The target was an anti-sigma factor antagonist from Streptomyces.

Target sequence (residues cited without a prefix): MPPPQLNVYRHDRDTRALITLAGEIDLATAPQVSKALAECLPDGIRSIDVDLTAVTFCGASGLNAFLTAFRLVTDAGMTLRLHYPSQTMARVIEITGTGFLLHPVLTGRARSHRVPVAVGGAL

Starting antibody Fv (heavy chain H: and light chain L:, each numbered sequentially): VH: QVQLVQSGAEVKKPGASVKVSCKASGYTFTDANIEWVRQAPRQGLEWMGEIILISNTARLNQKFKDRVTMTRDTSTSTVYMELSSLRSEDTAVYYCARSEKFDGPDYWGQGTLVTVSS VL: DIVMTQTPLSLSVTPGQPASISCRSSQSLLESDGYTLLYWYLHKPGQPPQLLIYEASNRESGVPDRFSGSGSGTDFTLKISRVEAEDVGVYYCMQSGQQPHTFGGGTKVEIK

All structures and outcomes below were computed predictions, and none was confirmed by experiment.

Step 1 combined H:p.Lys101Leu in CDR-H3 with L:p.Ser32Asp in CDR-L1. In the starting design, H:Lys101 lay against Leu18, and L:Ser32 against the target loop residues His103 and Pro104. The variant ranked far worse, so the start remained the working design. No reliable binding pose was obtained, and the loss could not be assigned to either substitution.

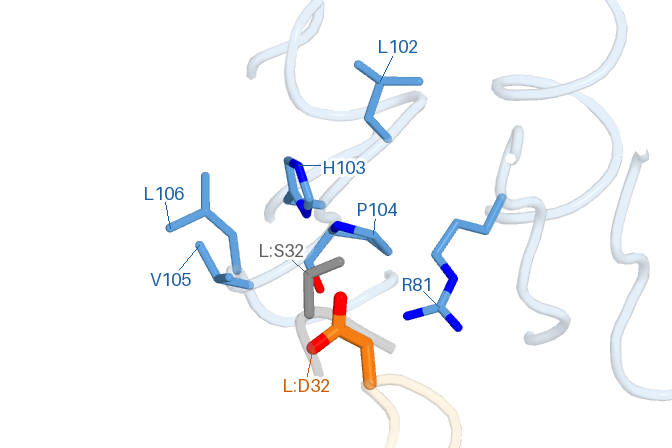
L:p.Ser32Asp near His103 and Pro104, with the old side chain in gray, the new one in orange and target residues in blue. Throughout, dashed lines are the polar contacts of just the one model drawn; the discussion ignores those that don't recur across predictions.

Step 2 introduced L:p.Gly97Tyr in CDR-L3, where the glycine had no consistent contact with the target. Predicted affinity was essentially unchanged, and the substitution was not kept. The pose shifted, but the tyrosine also failed to engage the target, which probably explained why so large an addition mattered so little.

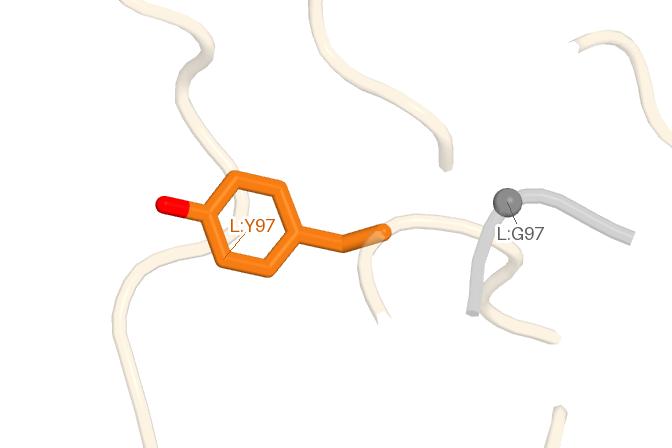
L:p.Gly97Tyr, with no target residue near enough to be drawn.

In step 3, L:p.Tyr35Val replaced a CDR-L1 tyrosine that rested on Arg16 and formed a hydrogen bond with Ser47. The modelled interface deteriorated, and the tyrosine was retained. The variant could not be placed with confidence. Valine is short and has no hydroxyl, so it may have been unable to reach either partner.

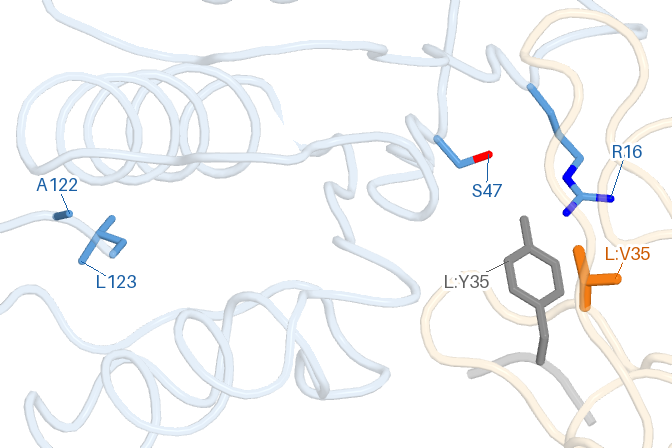
L:p.Tyr35Val beside target residues Arg16 and Ser47.

The substitution in step 4, H:p.Asp103Asn, altered a CDR-H3 aspartate that formed salt bridges with Arg13 and Arg16. Predicted affinity decreased sharply, and the variant was discarded. No dependable pose emerged. Because asparagine preserves the approximate shape of aspartate but not its charge, the result suggested that this arginine-bearing stretch of target strands needed an anionic partner.

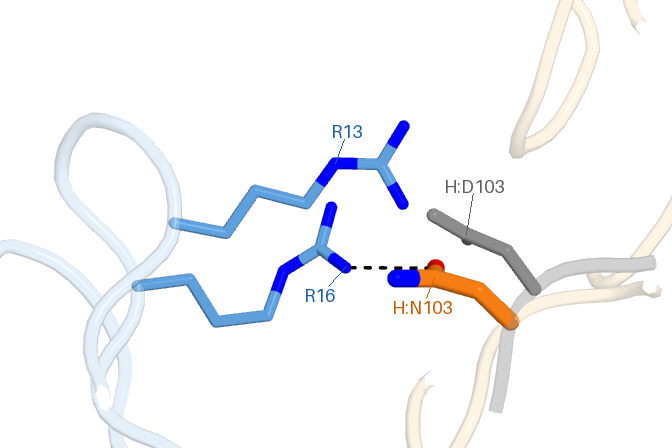
H:p.Asp103Asn with target residues Arg13 and Arg16.

Step 5 made L:p.Glu31Tyr in CDR-L1, at a glutamate that was salt-bridged to Arg81. This variant ranked better and became the working design. The pose shifted, L:Tyr31 only grazed Arg81, and the contacts of H:Asp31 with His11 and of L:Ser32 with His103 disappeared. These changes did not explain the gain, although they indicated that the glutamate's salt bridge was dispensable.

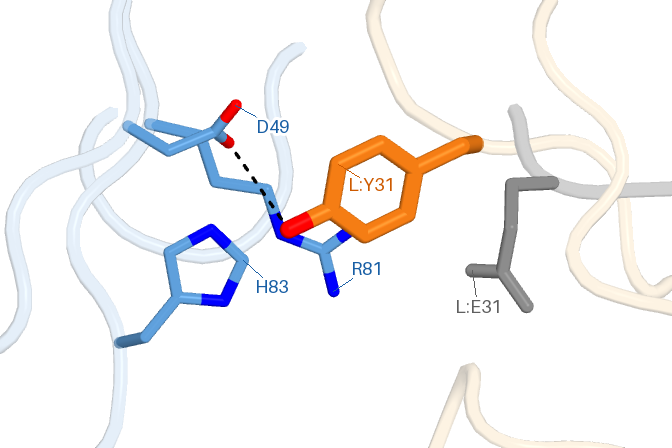
L:p.Glu31Tyr near Asp49, Arg81 and His83 of the target.

Step 6 applied L:p.Tyr35Arg to the tyrosine that still lay against Arg16. The result was far inferior by the score and was not carried forward. No trustworthy pose was available to show why. Repulsion between the two arginines was conceivable in this background, but could not be established as the cause.

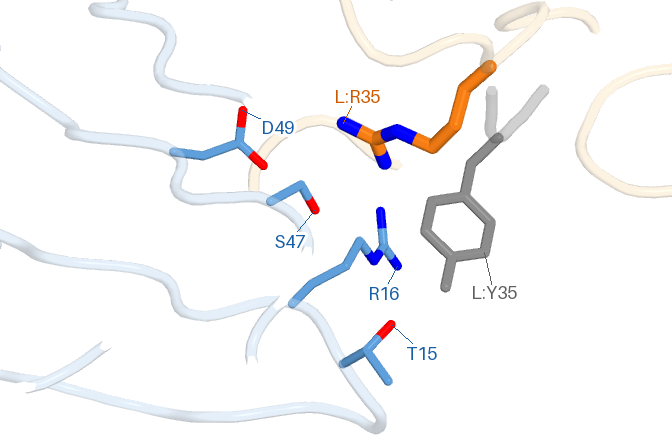
L:p.Tyr35Arg with Thr15, Arg16, Ser47 and Asp49 of the target.

In step 7, H:p.Ser55Val changed a CDR-H2 serine that made only glancing contact with Thr20, Ala22 and Ala54. The modelled interface improved, and the valine joined L:Tyr31 in the working design. H:Val55 packed against all three residues and also against Tyr9, while nearby H:Thr57 moved from Ala54 to Thr53. An aromatic ring and several methyl groups make this patch largely nonpolar, so the branched hydrocarbon of valine probably filled it better than the small, polar serine had.

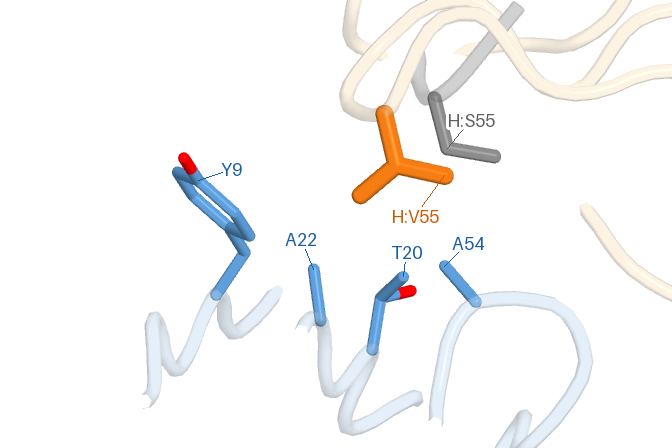
H:p.Ser55Val among target residues Tyr9, Thr20, Ala22 and Ala54.

Step 8 paired H:p.Arg59Thr in CDR-H2 with L:p.Asp33Ser in CDR-L1. H:Arg59 had leaned on the target loop residues Thr53 and Tyr84, whereas L:Asp33 had been close to the similarly charged Asp49. A large decrease in predicted affinity followed, and neither substitution was kept. The variant had no convincing pose. Losing the long arginine side chain may have outweighed any relief of repulsion, but the two effects were not separated.

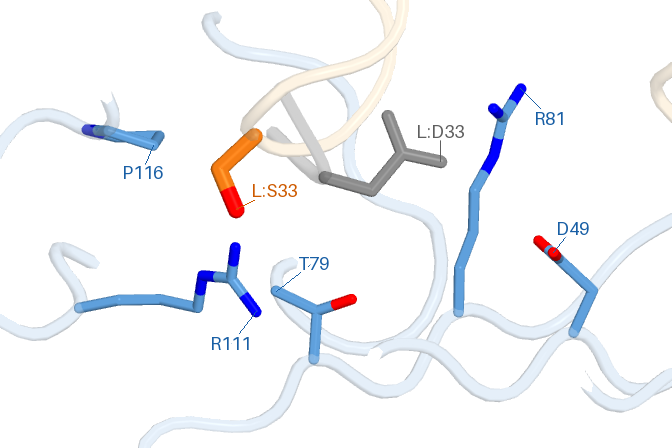
L:p.Asp33Ser near Asp49, Thr79 and Arg81, with the variant superimposed on the earlier design's pose.

Step 9 brought together H:p.Asp31Ile in CDR-H1 and L:p.Tyr35His. In the working design, the original residues touched His11 and Arg16, respectively. The pair ranked worse and was set aside. In a shifted pose, H:Ile31 still met His11, but L:His35 had no stable target contact. L:Glu55 lost its salt bridge to Arg16, while H:Lys101 gained one to Asp51. Poorer coverage of Arg16 by the smaller ring was a plausible cause, though a contribution from the isoleucine could not be excluded.

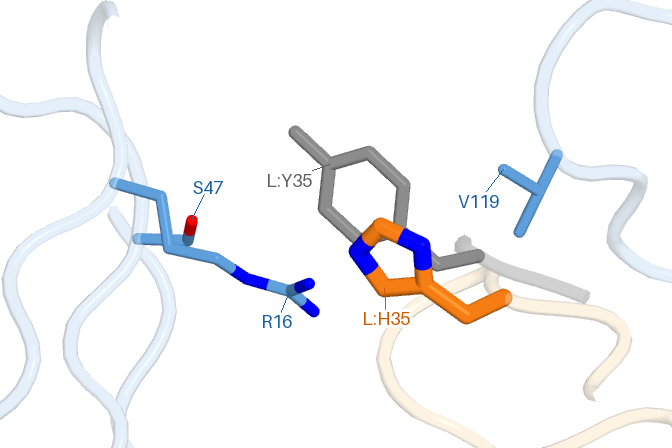
L:p.Tyr35His alongside target residues Arg16, Ser47 and Val119.

Two acidic residues were exchanged in step 10, through L:p.Asp33Tyr and L:p.Glu55Tyr. The first had sat near Asp49, and the second, in CDR-L2, had formed a salt bridge with Arg16. By the score the variant was inferior, leaving the working design as it was. L:Tyr33 contacted Arg46, Gly77, Met78 and Thr79 and formed a hydrogen bond to the Gly77 backbone, while L:Tyr55 formed one to Arg16. The added contacts thus brought no net benefit. Trading an ion pair for a neutral hydrogen bond may have been costly, but neither tyrosine was tested alone.

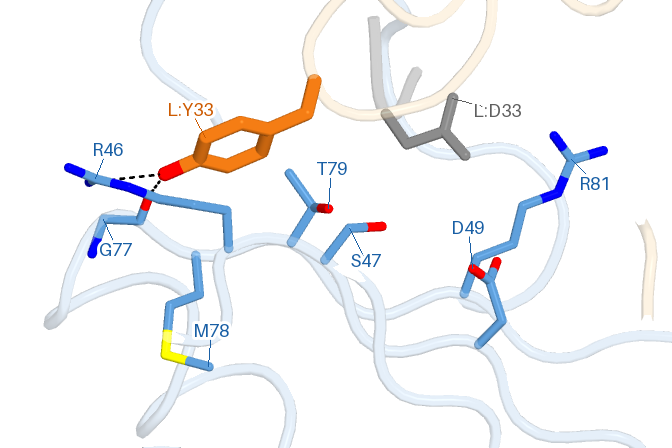
L:p.Asp33Tyr with target residues including Arg46, Asp49, Gly77, Met78 and Thr79.

Step 11 repeated L:p.Gly97Tyr, now in the presence of L:Tyr31 and H:Val55, with the glycine still lacking a regular partner. The ranking stayed about level, and the glycine was retained. The pose moved, L:Tyr97 brushed Arg81, and L:Ser32 gained contact with Pro104. These additions were presumably too marginal to matter.

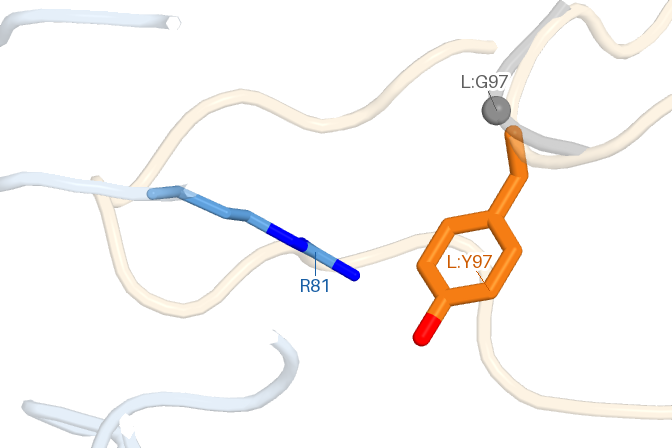
L:p.Gly97Tyr near Arg81, with the old binder superimposed on the new pose.

Step 12 comprised H:p.Ile54Leu in CDR-H2 and L:p.Leu30Met in CDR-L1. H:Ile54 had packed against Tyr9 and Thr20, while L:Leu30 had made no persistent target contact. Predicted affinity decreased, and both substitutions were dropped. H:Leu54 kept Tyr9 but lost Thr20, and L:Met30 reached Leu106. Elsewhere, H:Lys101 exchanged its Leu18 contact for a hydrogen bond to Thr20, and the salt bridge between L:Glu55 and Arg16 was lost. Looser packing at H:54 was one possible reason, which this pair alone could not establish.

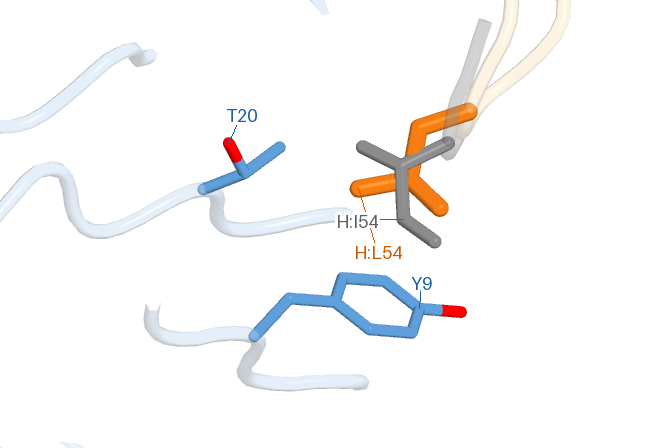
H:p.Ile54Leu beside target residues Tyr9 and Thr20.

In step 13, L:p.Tyr35Arg again replaced the tyrosine lying on Arg16, this time in a design containing H:Val55. The modelled interface neither improved nor deteriorated appreciably, and the working design stood. In an altered pose, L:Arg35 packed against Arg16 despite their like charges, and L:Glu55 lost its salt bridge. The contrast with step 6 argued against a simple charge penalty. Firmer anchoring by H:Val55 may have allowed the interface to accommodate the arginine.

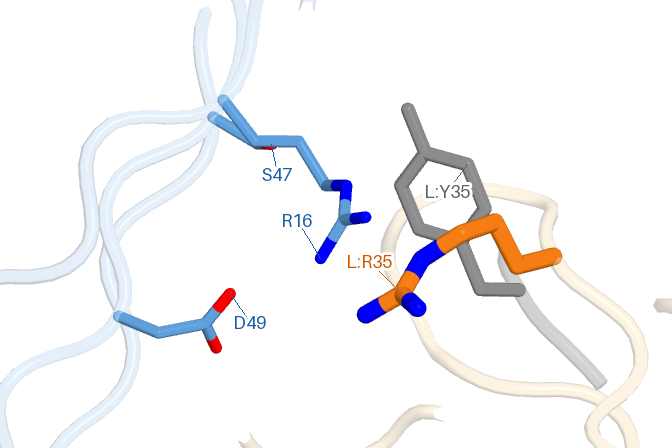
L:p.Tyr35Arg near Arg16, Ser47 and Asp49 of the target.

Step 14 combined L:p.Tyr35Trp, at the residue covering Arg16, with L:p.Gly97Tyr, at the glycine that had no steady partner. The variant was superior by the score, and both substitutions entered the working design. L:Trp35 lay against Arg16, L:Tyr97 lightly touched His103, and L:Tyr31 gained contact with His83. L:Asp33 was no longer close to Asp49, and Arg16 lost its salt bridges to both H:Asp103 and L:Glu55. Since L:p.Gly97Tyr alone had been neutral on the same background, the tryptophan was the likelier contributor, although the two may have acted jointly. Its broad indole ring is well suited to lying against an arginine's flat, charged group.

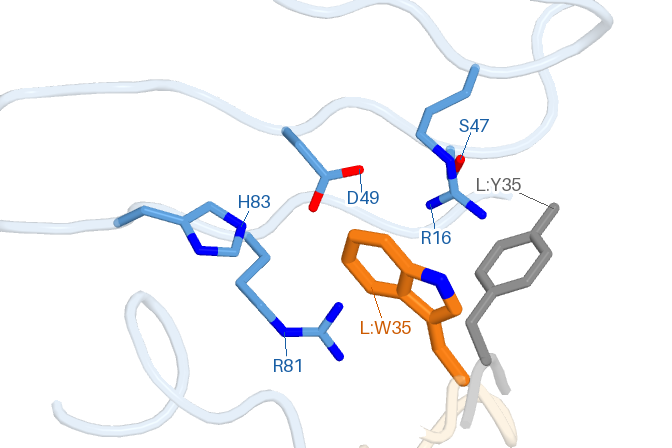
L:p.Tyr35Trp with target residues Arg16, Ser47, Asp49, Arg81 and His83.

Step 15 introduced H:p.Lys101Pro at the CDR-H3 lysine that rested on Leu18. Predicted affinity remained about the same, and the lysine was kept. Proline preserved the Leu18 contact, although neighbouring H:Glu100 lost its salt bridge to Arg13. Contact with Leu18 therefore seemed to depend on the side chain's hydrocarbon portion, with little need for a positive charge.

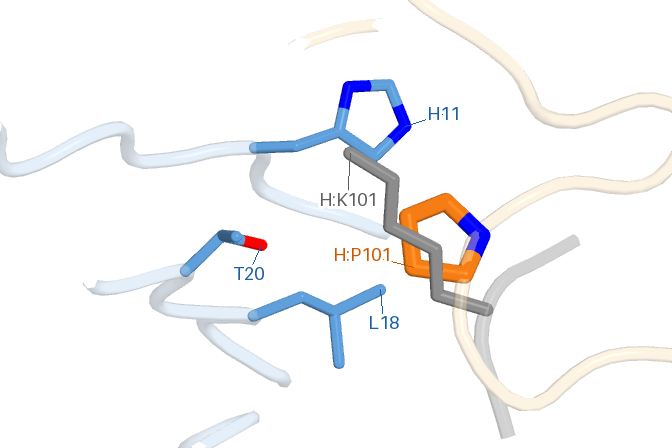
H:p.Lys101Pro near His11, Leu18 and Thr20 of the target.

Step 16 made H:p.Ile54Leu on its own, at the isoleucine touching Tyr9 and Thr20. The variant ranked worse, and the isoleucine stayed. As in step 12, leucine contacted Tyr9 but not Thr20. The two side chains are isomers, so the loss probably reflected shape, with isoleucine's branch near the backbone fitting this strand surface more closely.

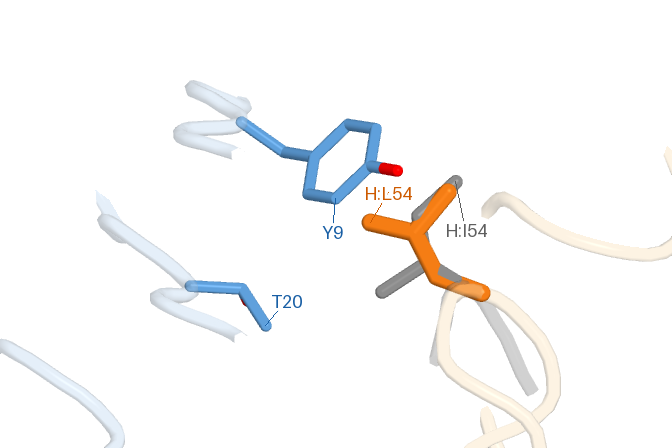
H:p.Ile54Leu with Tyr9 and Thr20 of the target.

The best design overall was that of step 14, which carried H:p.Ser55Val, L:p.Glu31Tyr, L:p.Tyr35Trp and L:p.Gly97Tyr. It ranked far better than the start, and its interface was predicted with moderate confidence.

Final sequences: VH: QVQLVQSGAEVKKPGASVKVSCKASGYTFTDANIEWVRQAPRQGLEWMGEIILIVNTARLNQKFKDRVTMTRDTSTSTVYMELSSLRSEDTAVYYCARSEKFDGPDYWGQGTLVTVSS VL: DIVMTQTPLSLSVTPGQPASISCRSSQSLLYSDGWTLLYWYLHKPGQPPQLLIYEASNRESGVPDRFSGSGSGTDFTLKISRVEAEDVGVYYCMQSYQQPHTFGGGTKVEIK

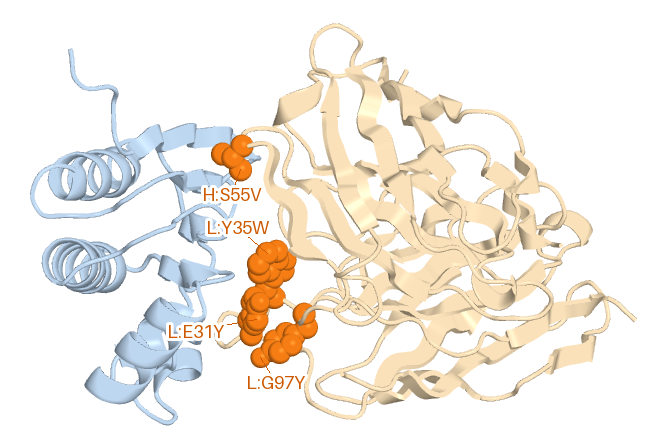
The whole final complex, with the target in pale blue, the binder in pale orange and side chains that differ from the start as orange spheres.

Taken together, the predictions favored close nonpolar packing by CDR-H2, with the β-branched H:Ile54 and H:Val55 covering the patch formed by Tyr9, Thr20, Ala22 and Ala54. In CDR-H3 they favored a negative charge at H:103, which in the best design joined H:Glu100 in pairing with Arg13, while either lysine or proline at H:101 served against Leu18. In CDR-L1 they favored large aromatic residues, namely L:Tyr31 against Arg81 and His83, and L:Trp35 against Arg16, the latter assessed only together with L:Tyr97. H:Phe102 spanned Leu18, Asp49, Asp51, His83 and Tyr84, H:Ile52 met Thr53, and L:Gln99 met Tyr84, but these three were never varied, so their importance was inferred from contacts alone.

The predictions disfavored neutralizing H:Asp103, placing leucine at H:54 and shortening L:35 to valine. Arginine at L:35 was at best neutral. Histidine at L:35, aspartate at L:32, and replacement of H:Arg59 or L:Glu55 each appeared only in an unfavorable pair, so the evidence against them, as against their partner substitutions, was less direct. Overall, the modelled interface rewarded well-fitting branched and aromatic side chains around a retained acidic contact with Arg13, and extra contacts alone did not ensure a better rank.